Side-chain changes in a minibinder against a polymerase beta nucleotidyltransferase domain-containing protein

The site on this polymerase beta nucleotidyltransferase domain-containing protein poses a problem of mixed chemistry. Aliphatic and aromatic side chains lie among charged residues and exposed backbone, so a partner must cover nonpolar surface without stranding polar groups away from water. All structures and binding outcomes described here are computed, not measured.

The target sequence is MIKIKFSKKQINLFKKLGIETIYLFGSHAQGNPNPLSDFDFGIVLANPEKYKEKTLDIYLKLYDIFTEILPKRYLSQRFKLREHEFDIVFLQFTPISFQFAVIKNGQVLYERDKENRLKYEEYVIKRKADLKYFHDLSFKRLLERIG

The starting binder, 94 residues long, is PSEEEILRRIEELIREARKGAGRSPDLAFVLLLAEFLKESLESRVDIVNLIFIQMQDYYYKNQVSDPEIVLRFKELKDLIIDVYQFLKAERERQ

Here is the predicted structure of the unmutated complex.
């Protein structure tokens, strides 16, 4: 498994960009590295609504960083597209069920503040549980109306 | 890449997505976003970040996994980035 470590300069940039946490997920997070496997990076922003219109700026800066730190064998040339064998995903703009999967199965690569990360993870877990409850409640209410 | 090259590539993606849009909601969505991207470029109304966010939300919500459809989403993402960089560079020259 390739260990990913960020320089102090890169960490300072994460702070300036409003990045709270970076997760690694996908096949490489499971300790089973393969040059043809995807590296997927999940990004948590300090204030997603503040940074909503800057996501592509942040994406491009992260793209440069991840291209620098990943060995060239993991930067596939099979696609004629600019895109490499990794994705950068802004987690707060994805469904709660996906965020839950990343926090449960992913590896933390960077956290600005551990307490903030734990609060984010608790929020996601709570929202995932609430979503299941609302589905169960809606089905029970439907059955009551029929009966 | 030039505006003309980017437009040609957007049109190609629109044509390819349209072939399958009647039988694939995923390809219909790629088509929709590609058409918005074309309009954003042609009219200079910059909604490219919104298109990017909508693409990511759809992709993960619907667990897109068919390799042919995944390719169309990767093509769309590459074009989103190209349009964004083109519009940004154009504004900075003025």
């Amino acid at each position: 498994m390739i260990k990913i470590k960020f320089s102090k300069k890169q960490i300072n940039l994460f702070k300036k960009l409003g990045i709270e946490t970076i997760y690694l997920f996908g096949s490489h997070a499971q300790g089973n590295p393969n040059p043809l496997s995807d590296f997927d990076f999940g990004i948590v922003l300090a204030n997603p609504e503040k940074y909503k219109e800057k996501t592509l700026d942040i994406y491009l800066k992260l793209y440069d960083i991840f291209t620098e730190i990943l060995p060239k064998r993991y930067l596939s040339q099979r696609f004629k597209l600019r895109e490499h064998e990794f994705d950068i995903v802004f987690l707060q703009f994805t469904p709660i069920s996906f965020q839950f999967a990343v926090i449960k199965n992913g590896q933390v690569l960077y956290e600005r503040d551990k307490e903030n990360r734990l609060k984010y993870e608790e929020y996601v877990i709570k929202r995932k549980a609430d979503l299941k409850y609302f589905h169960d409640l809606s089905f029970k209410r439907l059955l009551e109306r029929i009966g | 890449p030039s505006e003309e090259e980017i437009l040609r590539r957007i049109e190609e993606l629109i044509r390819e997505a349209r072939k399958g849009a009647g039988r694939s909601p995923d390809l219909a969505f790629v088509l929709l976003l590609a058409e918005f991207l074309k309009e954003s470029l042609e009219s200079r109304v910059d909604i490219v970040n919104l298109i990017f966010i909508q693409m990511q939300d759809y992709y993960y919500k619907n667990q897109v996994s068919d390799p042919e459809i995944v390719l169309r989403f990767k093509e769309l993402k590459d074009l989103i980035i190209d349009v964004y960089q083109f519009l940004k560079a154009e504004r900075e020259r003025q």

The binder meets the target with its third and fourth helices. Each step applies one or more changes to the running best, initially the starting binder. Residues belong to the binder unless identified as the target's.

Step 1 combines p.Ile53Tyr and p.Gln56Trp in helix 3, and the pair is a heavy loser for predicted binding. Ile53 originally rests against target Lys52 and Phe93, while Gln56 touches target Val89 and hydrogen-bonds to the backbone of target Ile88 and Phe90. The variant cannot be placed reliably on the target, so its contacts are unknown. The large rings may crowd the interface, but neither can be blamed individually.

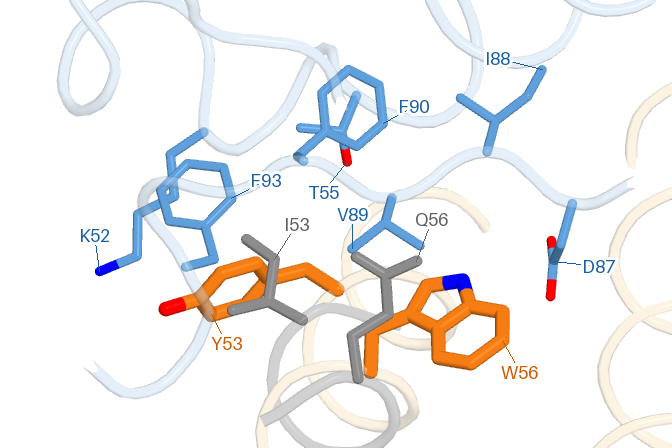
The changes p.Ile53Tyr and p.Gln56Trp near target Lys52, Val89, Phe90 and Phe93, with old side chains in gray, new ones in orange and target residues in blue. Only one of the repeated predictions is pictured each time, with dashes for its possible hydrogen bonds; the description keeps to bonds found in a majority of the models.

Step 2 swaps in p.Leu33Gln and p.Leu50Glu, and the design ends up a stronger predicted binder. Neither leucine, in helices 2 and 3 respectively, has a steady contact with the target. Gln33 has none either, and Glu50 lies near the like charge of target Glu53. Meanwhile Val48 eases off target Leu56, and Asn49 loses its hydrogen bond to the backbone of target Thr55. The contacts do not explain the gain. Both changes are carried forward.

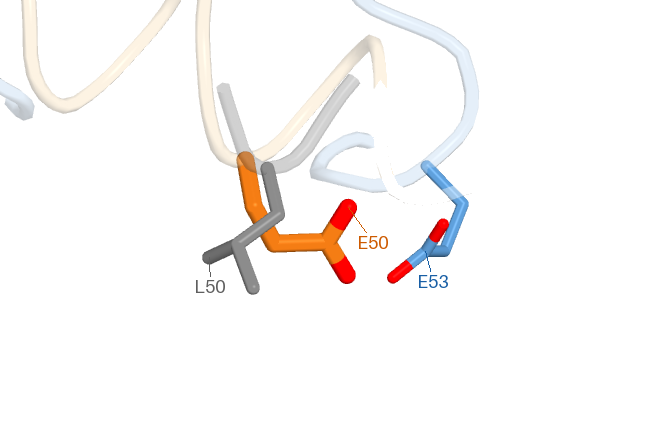
The change p.Leu50Glu beside target Glu53.

In step 3, the p.Asp78Arg variant is predicted to perform on par with the running best against the target. Asp78, in helix 4, lies against target Arg82 and hydrogen-bonds to its backbone. Arg78 finds no lasting partner, while Val48 returns to target Leu56. The aspartate's contacts thus appear dispensable, but the change is not kept.

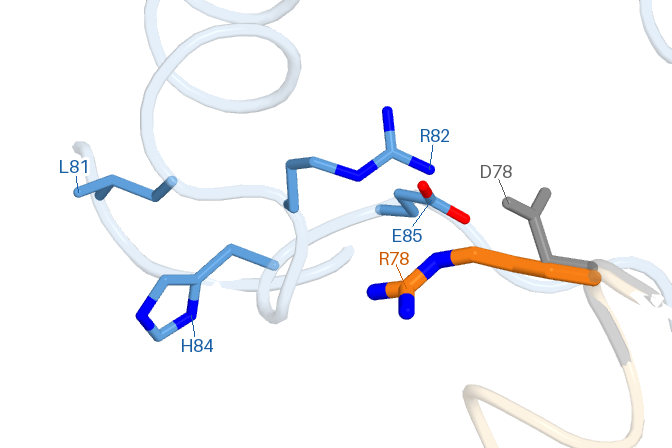
The change p.Asp78Arg near target Leu81 and Arg82.

Relative to the running best, p.Asn49Asp and p.Lys77Asn in step 4 make the predicted interaction far weaker. In helix 3, Asp49 still hydrogen-bonds to target Thr55 and Leu56 but, lacking the amide donor, loses the bond to the backbone of target Glu53. In helix 4, Asn77 trades a salt bridge with target Asp87 for a hydrogen bond to target Tyr59. Lys74 takes over the bridge, and Tyr84 parts from target Asp57. Both changes make the binder more negative near acidic target residues, a plausible cost that this step cannot divide between them.

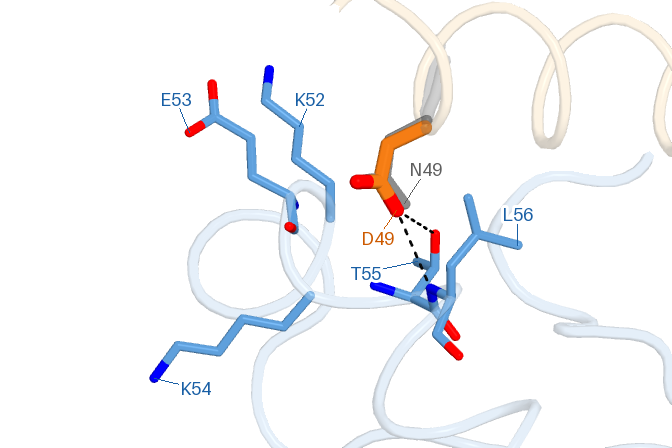
The change p.Asn49Asp alongside target Glu53, Thr55 and Leu56.

Step 5 introduces p.Tyr84His, which counts as neutral for predicted binding. Tyr84, in helix 4, covers target Leu56, Asp57 and Leu60 and hydrogen-bonds to the aspartate. The smaller histidine retains that bond and the contact with target Leu56, which may be enough here. Around target Arg82, Ile81 gains a contact as Asp78 loses its hydrogen bond. Tyrosine stays.

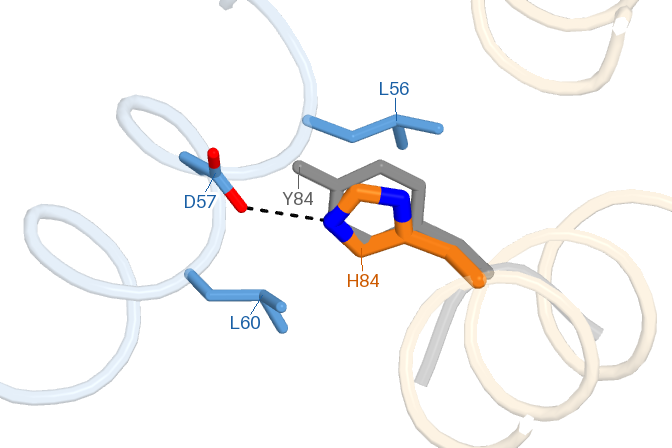
The change p.Tyr84His with target Leu56, Asp57 and Leu60.

With p.Lys61Glu and p.Asp78Arg swapped in at step 6, the design is expected to bind much like the running best. Glu61, in helix 3, leans on target Pro95 as the lysine does, suggesting that this contact depends on the side chain's methylene groups more than its charge. Arg78 again lets go of target Arg82. Asn49 regains its bond to the backbone of target Thr55, and Gln56 loses its bond to target Ile88. The pair is not adopted.

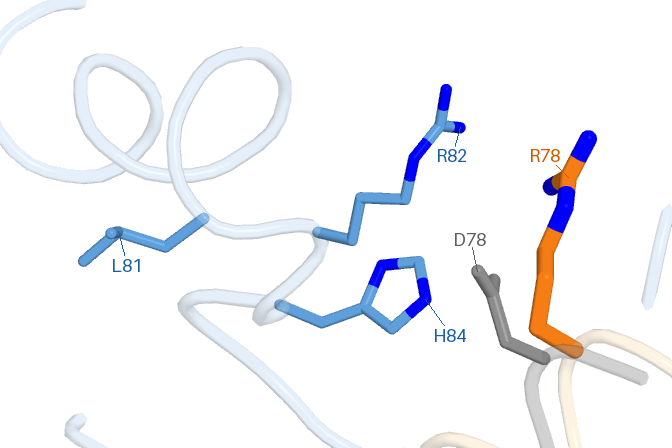
The change p.Asp78Arg with target Leu81, Arg82 and His84.

In step 7, the variant carrying p.Ile53Glu and p.Tyr84Lys is predicted to perform far worse than the running best. No dependable model of the complex emerges. Both changes put a charge where the old residue covers nonpolar surface, target Phe93 for Ile53 and target Leu56 and Leu60 for Tyr84. The cost of stripping water from those charges is a possible cause.

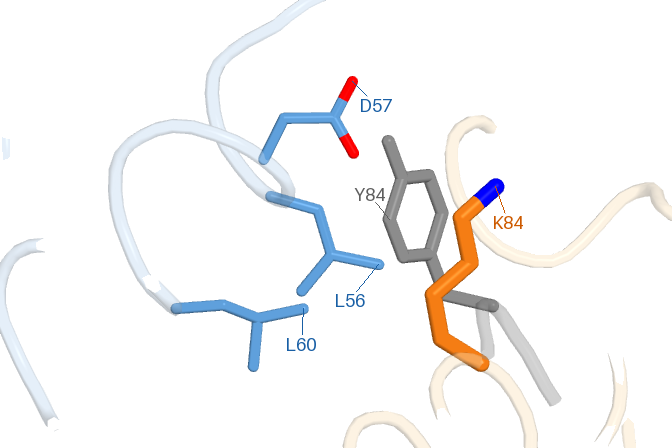
The change p.Tyr84Lys near target Leu56, Asp57 and Leu60.

Relative to the running best, p.Val48Ser in step 8 makes the modelled interaction stronger. Valine and serine alike only graze target Leu56 from helix 3, so the benefit is probably indirect. Asn49 shifts a hydrogen bond from the side chain of target Thr55 to its backbone, Phe52 gains contact with that threonine, and Lys77 forms a salt bridge with target Glu83, although Ile80 leaves target Leu56. A smaller residue may let the helix settle differently. Ser48 joins the running best.

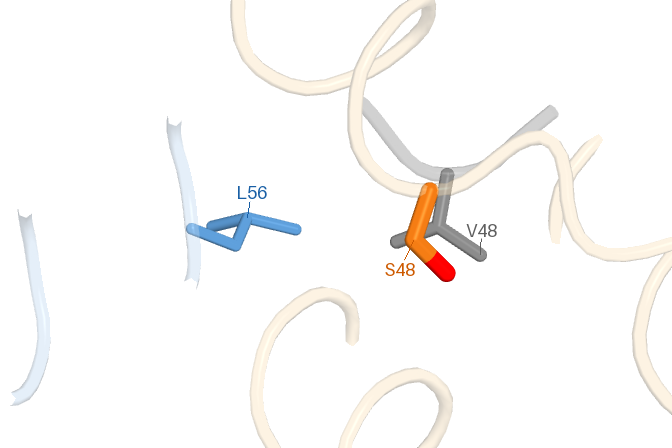
The change p.Val48Ser beside target Leu56.

Step 9 brings together p.Phe52Trp, p.Tyr60Phe and p.Tyr84Phe, a set that loses by a wide margin in predicted binding. Phe52, in helix 3, nestles among target Thr55, Leu56, Tyr59 and Phe90. Trp52 hydrogen-bonds to the threonine but no longer meets target Phe90. Nearby, Asn49 loses its bonds to the backbone of target Thr55 and Leu56, and Ile53 comes off target Phe93. Phe60 preserves the packing against target Val89, Thr94 and Phe98, and Phe84 keeps its own packing while forfeiting the hydrogen bond to target Asp57. The pattern suggests that the bulky indole displaces helix 3, though it is not tested alone.

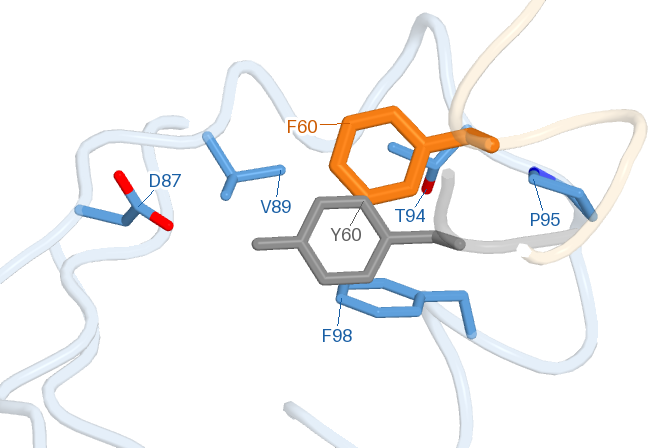
The change p.Tyr60Phe among target Val89, Thr94 and Phe98.

Step 10 swaps in p.Asp57Tyr, p.Lys61Glu and p.Asp78Arg, and the result is a stronger predicted binder. The binder's Asp57, in helix 3, scarcely reaches the target loop of Phe93, Thr94 and Pro95, whereas Tyr57 lies against it, offering a broad ring suited to phenylalanine and proline surfaces. Gln56 gains contact with target Thr94 and loses its bond to target Ile88. Glu61 stays on target Pro95, and Arg78 gives up the contacts with target Leu81 and Arg82, including a salt bridge. Because those two changes are neutral together in step 6, Tyr57 is the likely source of the gain, although that earlier background lacks Ser48. All three are carried forward.

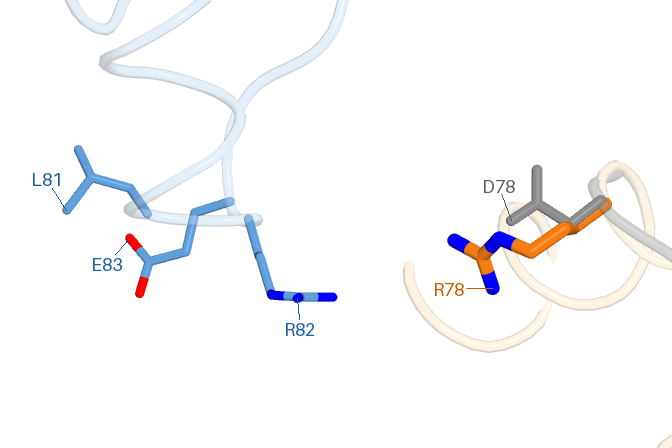
The change p.Asp78Arg with target Leu81, Arg82 and Glu83.

In step 11, the p.Tyr84Trp variant is computed to perform on par with the running best. The indole covers the same target Leu56, Asp57 and Leu60 without hydrogen-bonding to the aspartate, which also loses its salt bridge with Lys88. Ile80 regains target Leu56, so added packing may offset the polar losses. Tyr84 is retained.

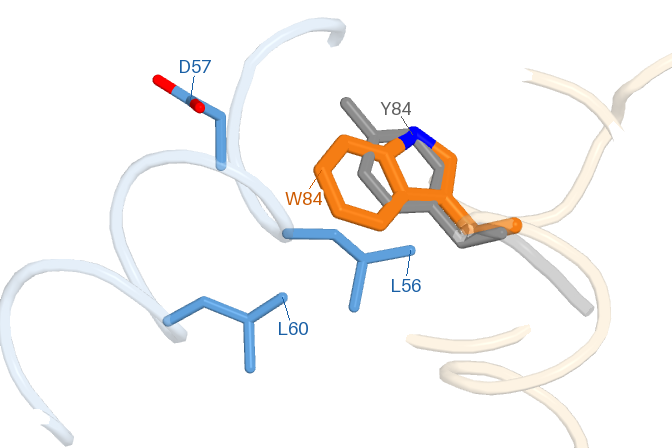
The change p.Tyr84Trp with target Leu56, Asp57 and Leu60.

Relative to the running best, p.Asp82Leu in step 12 makes the predicted interaction neither stronger nor weaker. Although Asp82 in helix 4 pairs with target Arg82 in the starting binder, it has no persistent contact by this stage. Leucine makes none either and is set aside.

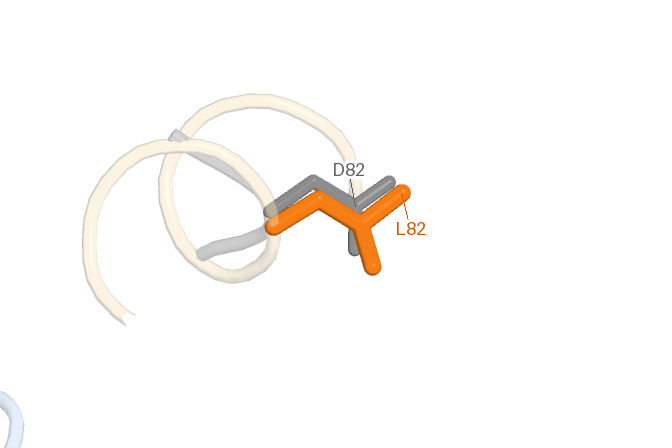
The change p.Asp82Leu, with no target residue near enough to be drawn.

Step 13 tests p.Gln56Met, which is neutral for predicted binding. Methionine, similar in length to glutamine, keeps the contacts with target Val89, Phe90 and Thr94 but drops the hydrogen bond to the phenylalanine's backbone. Tyr57 slips off target Phe93 while Ile80 meets target Leu56. The hydrogen bond seems to bring little net benefit, and the running best stands.

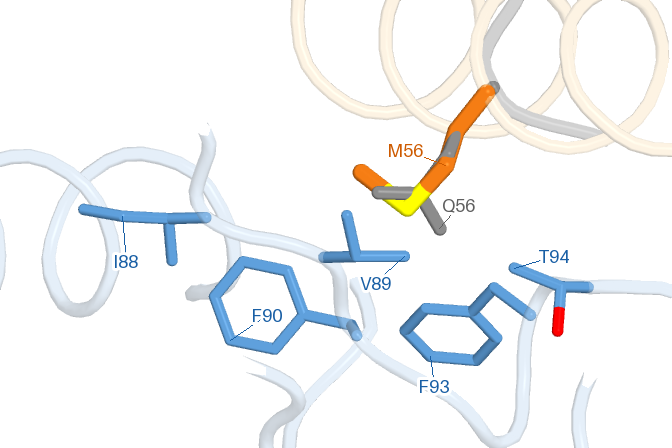
The change p.Gln56Met near target Val89, Phe90 and Thr94.

With p.Asn49Ser and p.Phe52Val swapped in at step 14, the design ends up a weaker predicted binder. Ser49 maintains the hydrogen bonds to the backbone of target Glu53, Thr55 and Leu56. Val52, however, reaches only target Leu56, abandoning target Thr55, Tyr59 and Phe90. Lost aromatic packing is the likelier cause, though the changes are not separated. A new salt bridge from Glu50 to target Lys52 does not make up the difference.

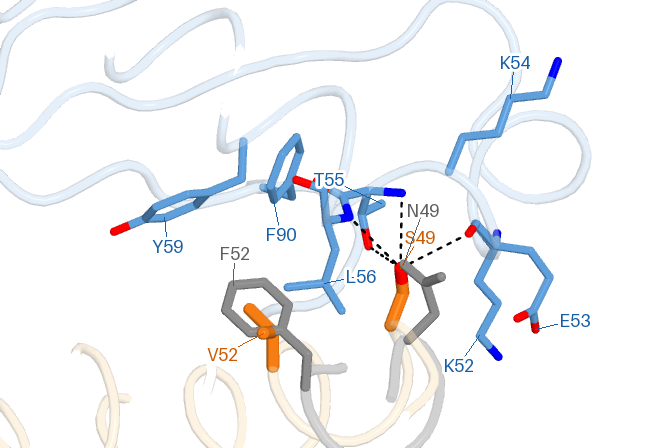
The changes p.Asn49Ser and p.Phe52Val among target Glu53, Thr55, Leu56, Tyr59 and Phe90.

In step 15, the variant with p.Asn49Leu, p.Ile53Arg and p.Lys88Met is predicted to perform worse than the running best. Leu49 sits against target Glu53, Thr55 and Leu56, but its side chain cannot hydrogen-bond to their backbone. Arg53 keeps target Phe93 and loses target Lys52 and Thr55, perhaps repelled by the lysine. Met88, in helix 4, cannot form the salt bridge to target Asp57. Any of these may contribute, although step 11 loses that bridge without evident harm.

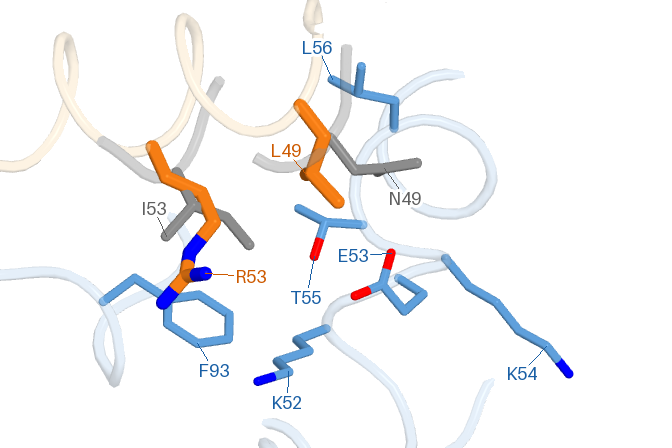
The changes p.Asn49Leu and p.Ile53Arg near target Lys52, Glu53, Thr55, Leu56 and Phe93.

Relative to the running best, p.Asn49Asp and p.Ala89Glu in step 16 leave the predicted interaction about as strong. Asp49 holds the backbone of target Thr55 and Leu56 but not that of target Glu53, and Tyr84 again parts from target Asp57. Position 89, in helix 4, has no steady contact before or after. The tolerance of Asp49 points toward p.Lys77Asn as the main liability in step 4, with the caveat that the backgrounds differ. Neither change is kept.

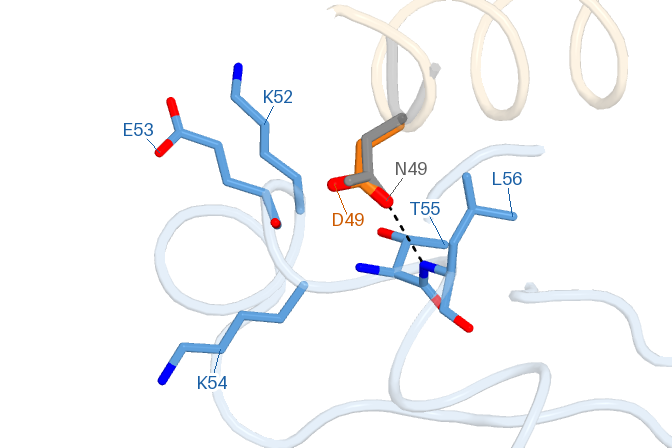
The change p.Asn49Asp alongside the target segment from Lys52 to Leu56.

Step 17 introduces p.Gln56Ile, which rates as neutral for predicted binding. The branched side chain exchanges glutamine's contacts with target Val89, Phe90 and Thr94, hydrogen bond included, for contact with target Phe93, which Tyr57 relinquishes. As with methionine, nonpolar contact seems an adequate substitute, and Gln56 remains.

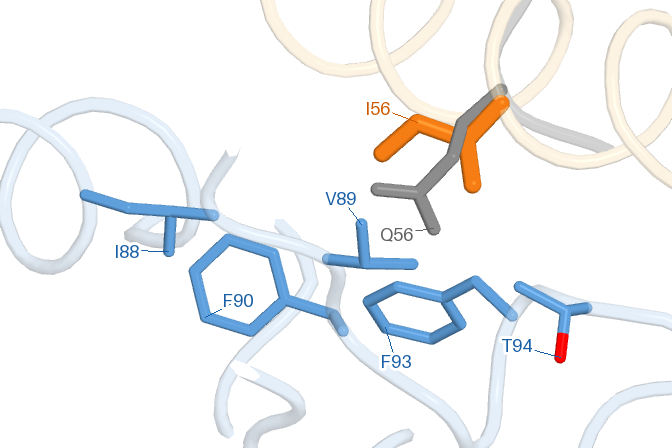
The change p.Gln56Ile with target Val89, Phe90, Phe93 and Thr94.

The best design overall is that of step 10, carrying p.Leu33Gln, p.Val48Ser, p.Leu50Glu, p.Asp57Tyr, p.Lys61Glu and p.Asp78Arg. It is predicted to bind far better than the starting binder, and its interface is modelled with confidence.

Its sequence is PSEEEILRRIEELIREARKGAGRSPDLAFVLLQAEFLKESLESRVDISNEIFIQMQYYYYENQVSDPEIVLRFKELKRLIIDVYQFLKAERERQ

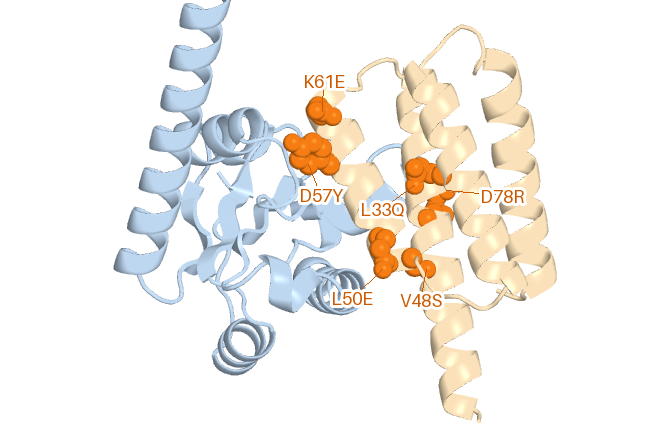
The whole final complex, with the target in pale blue, the binder in pale orange and side chains that differ from the start as orange spheres.

The predictions favor a binder whose helix 3 supplies well-fitted nonpolar side chains: Phe52 against target Leu56, Tyr59 and Phe90, Ile53 against target Phe93, and Tyr57 along the target loop from Phe93 to Pro95, with Tyr60 extending the contact to target Phe98. They also favor serine over valine at position 48, and a compact hydrogen-bonding residue at position 49 facing the target backbone. Gln33 and Glu50 help as a pair for reasons that remain unclear. On helix 4, the preference appears to be for lysine at position 77, opposite target Asp87, and an aromatic ring at position 84, over target Leu56. Positions 56, 61, 78, 82 and 89 tolerate a range of chemistry.

The changes to avoid, all inferred from combinations, are replacing Phe52 with a larger or much smaller residue, putting charge at position 53 or 84, installing large rings at positions 53 and 56 together, making position 49 nonpolar, and removing the positive charge at position 77.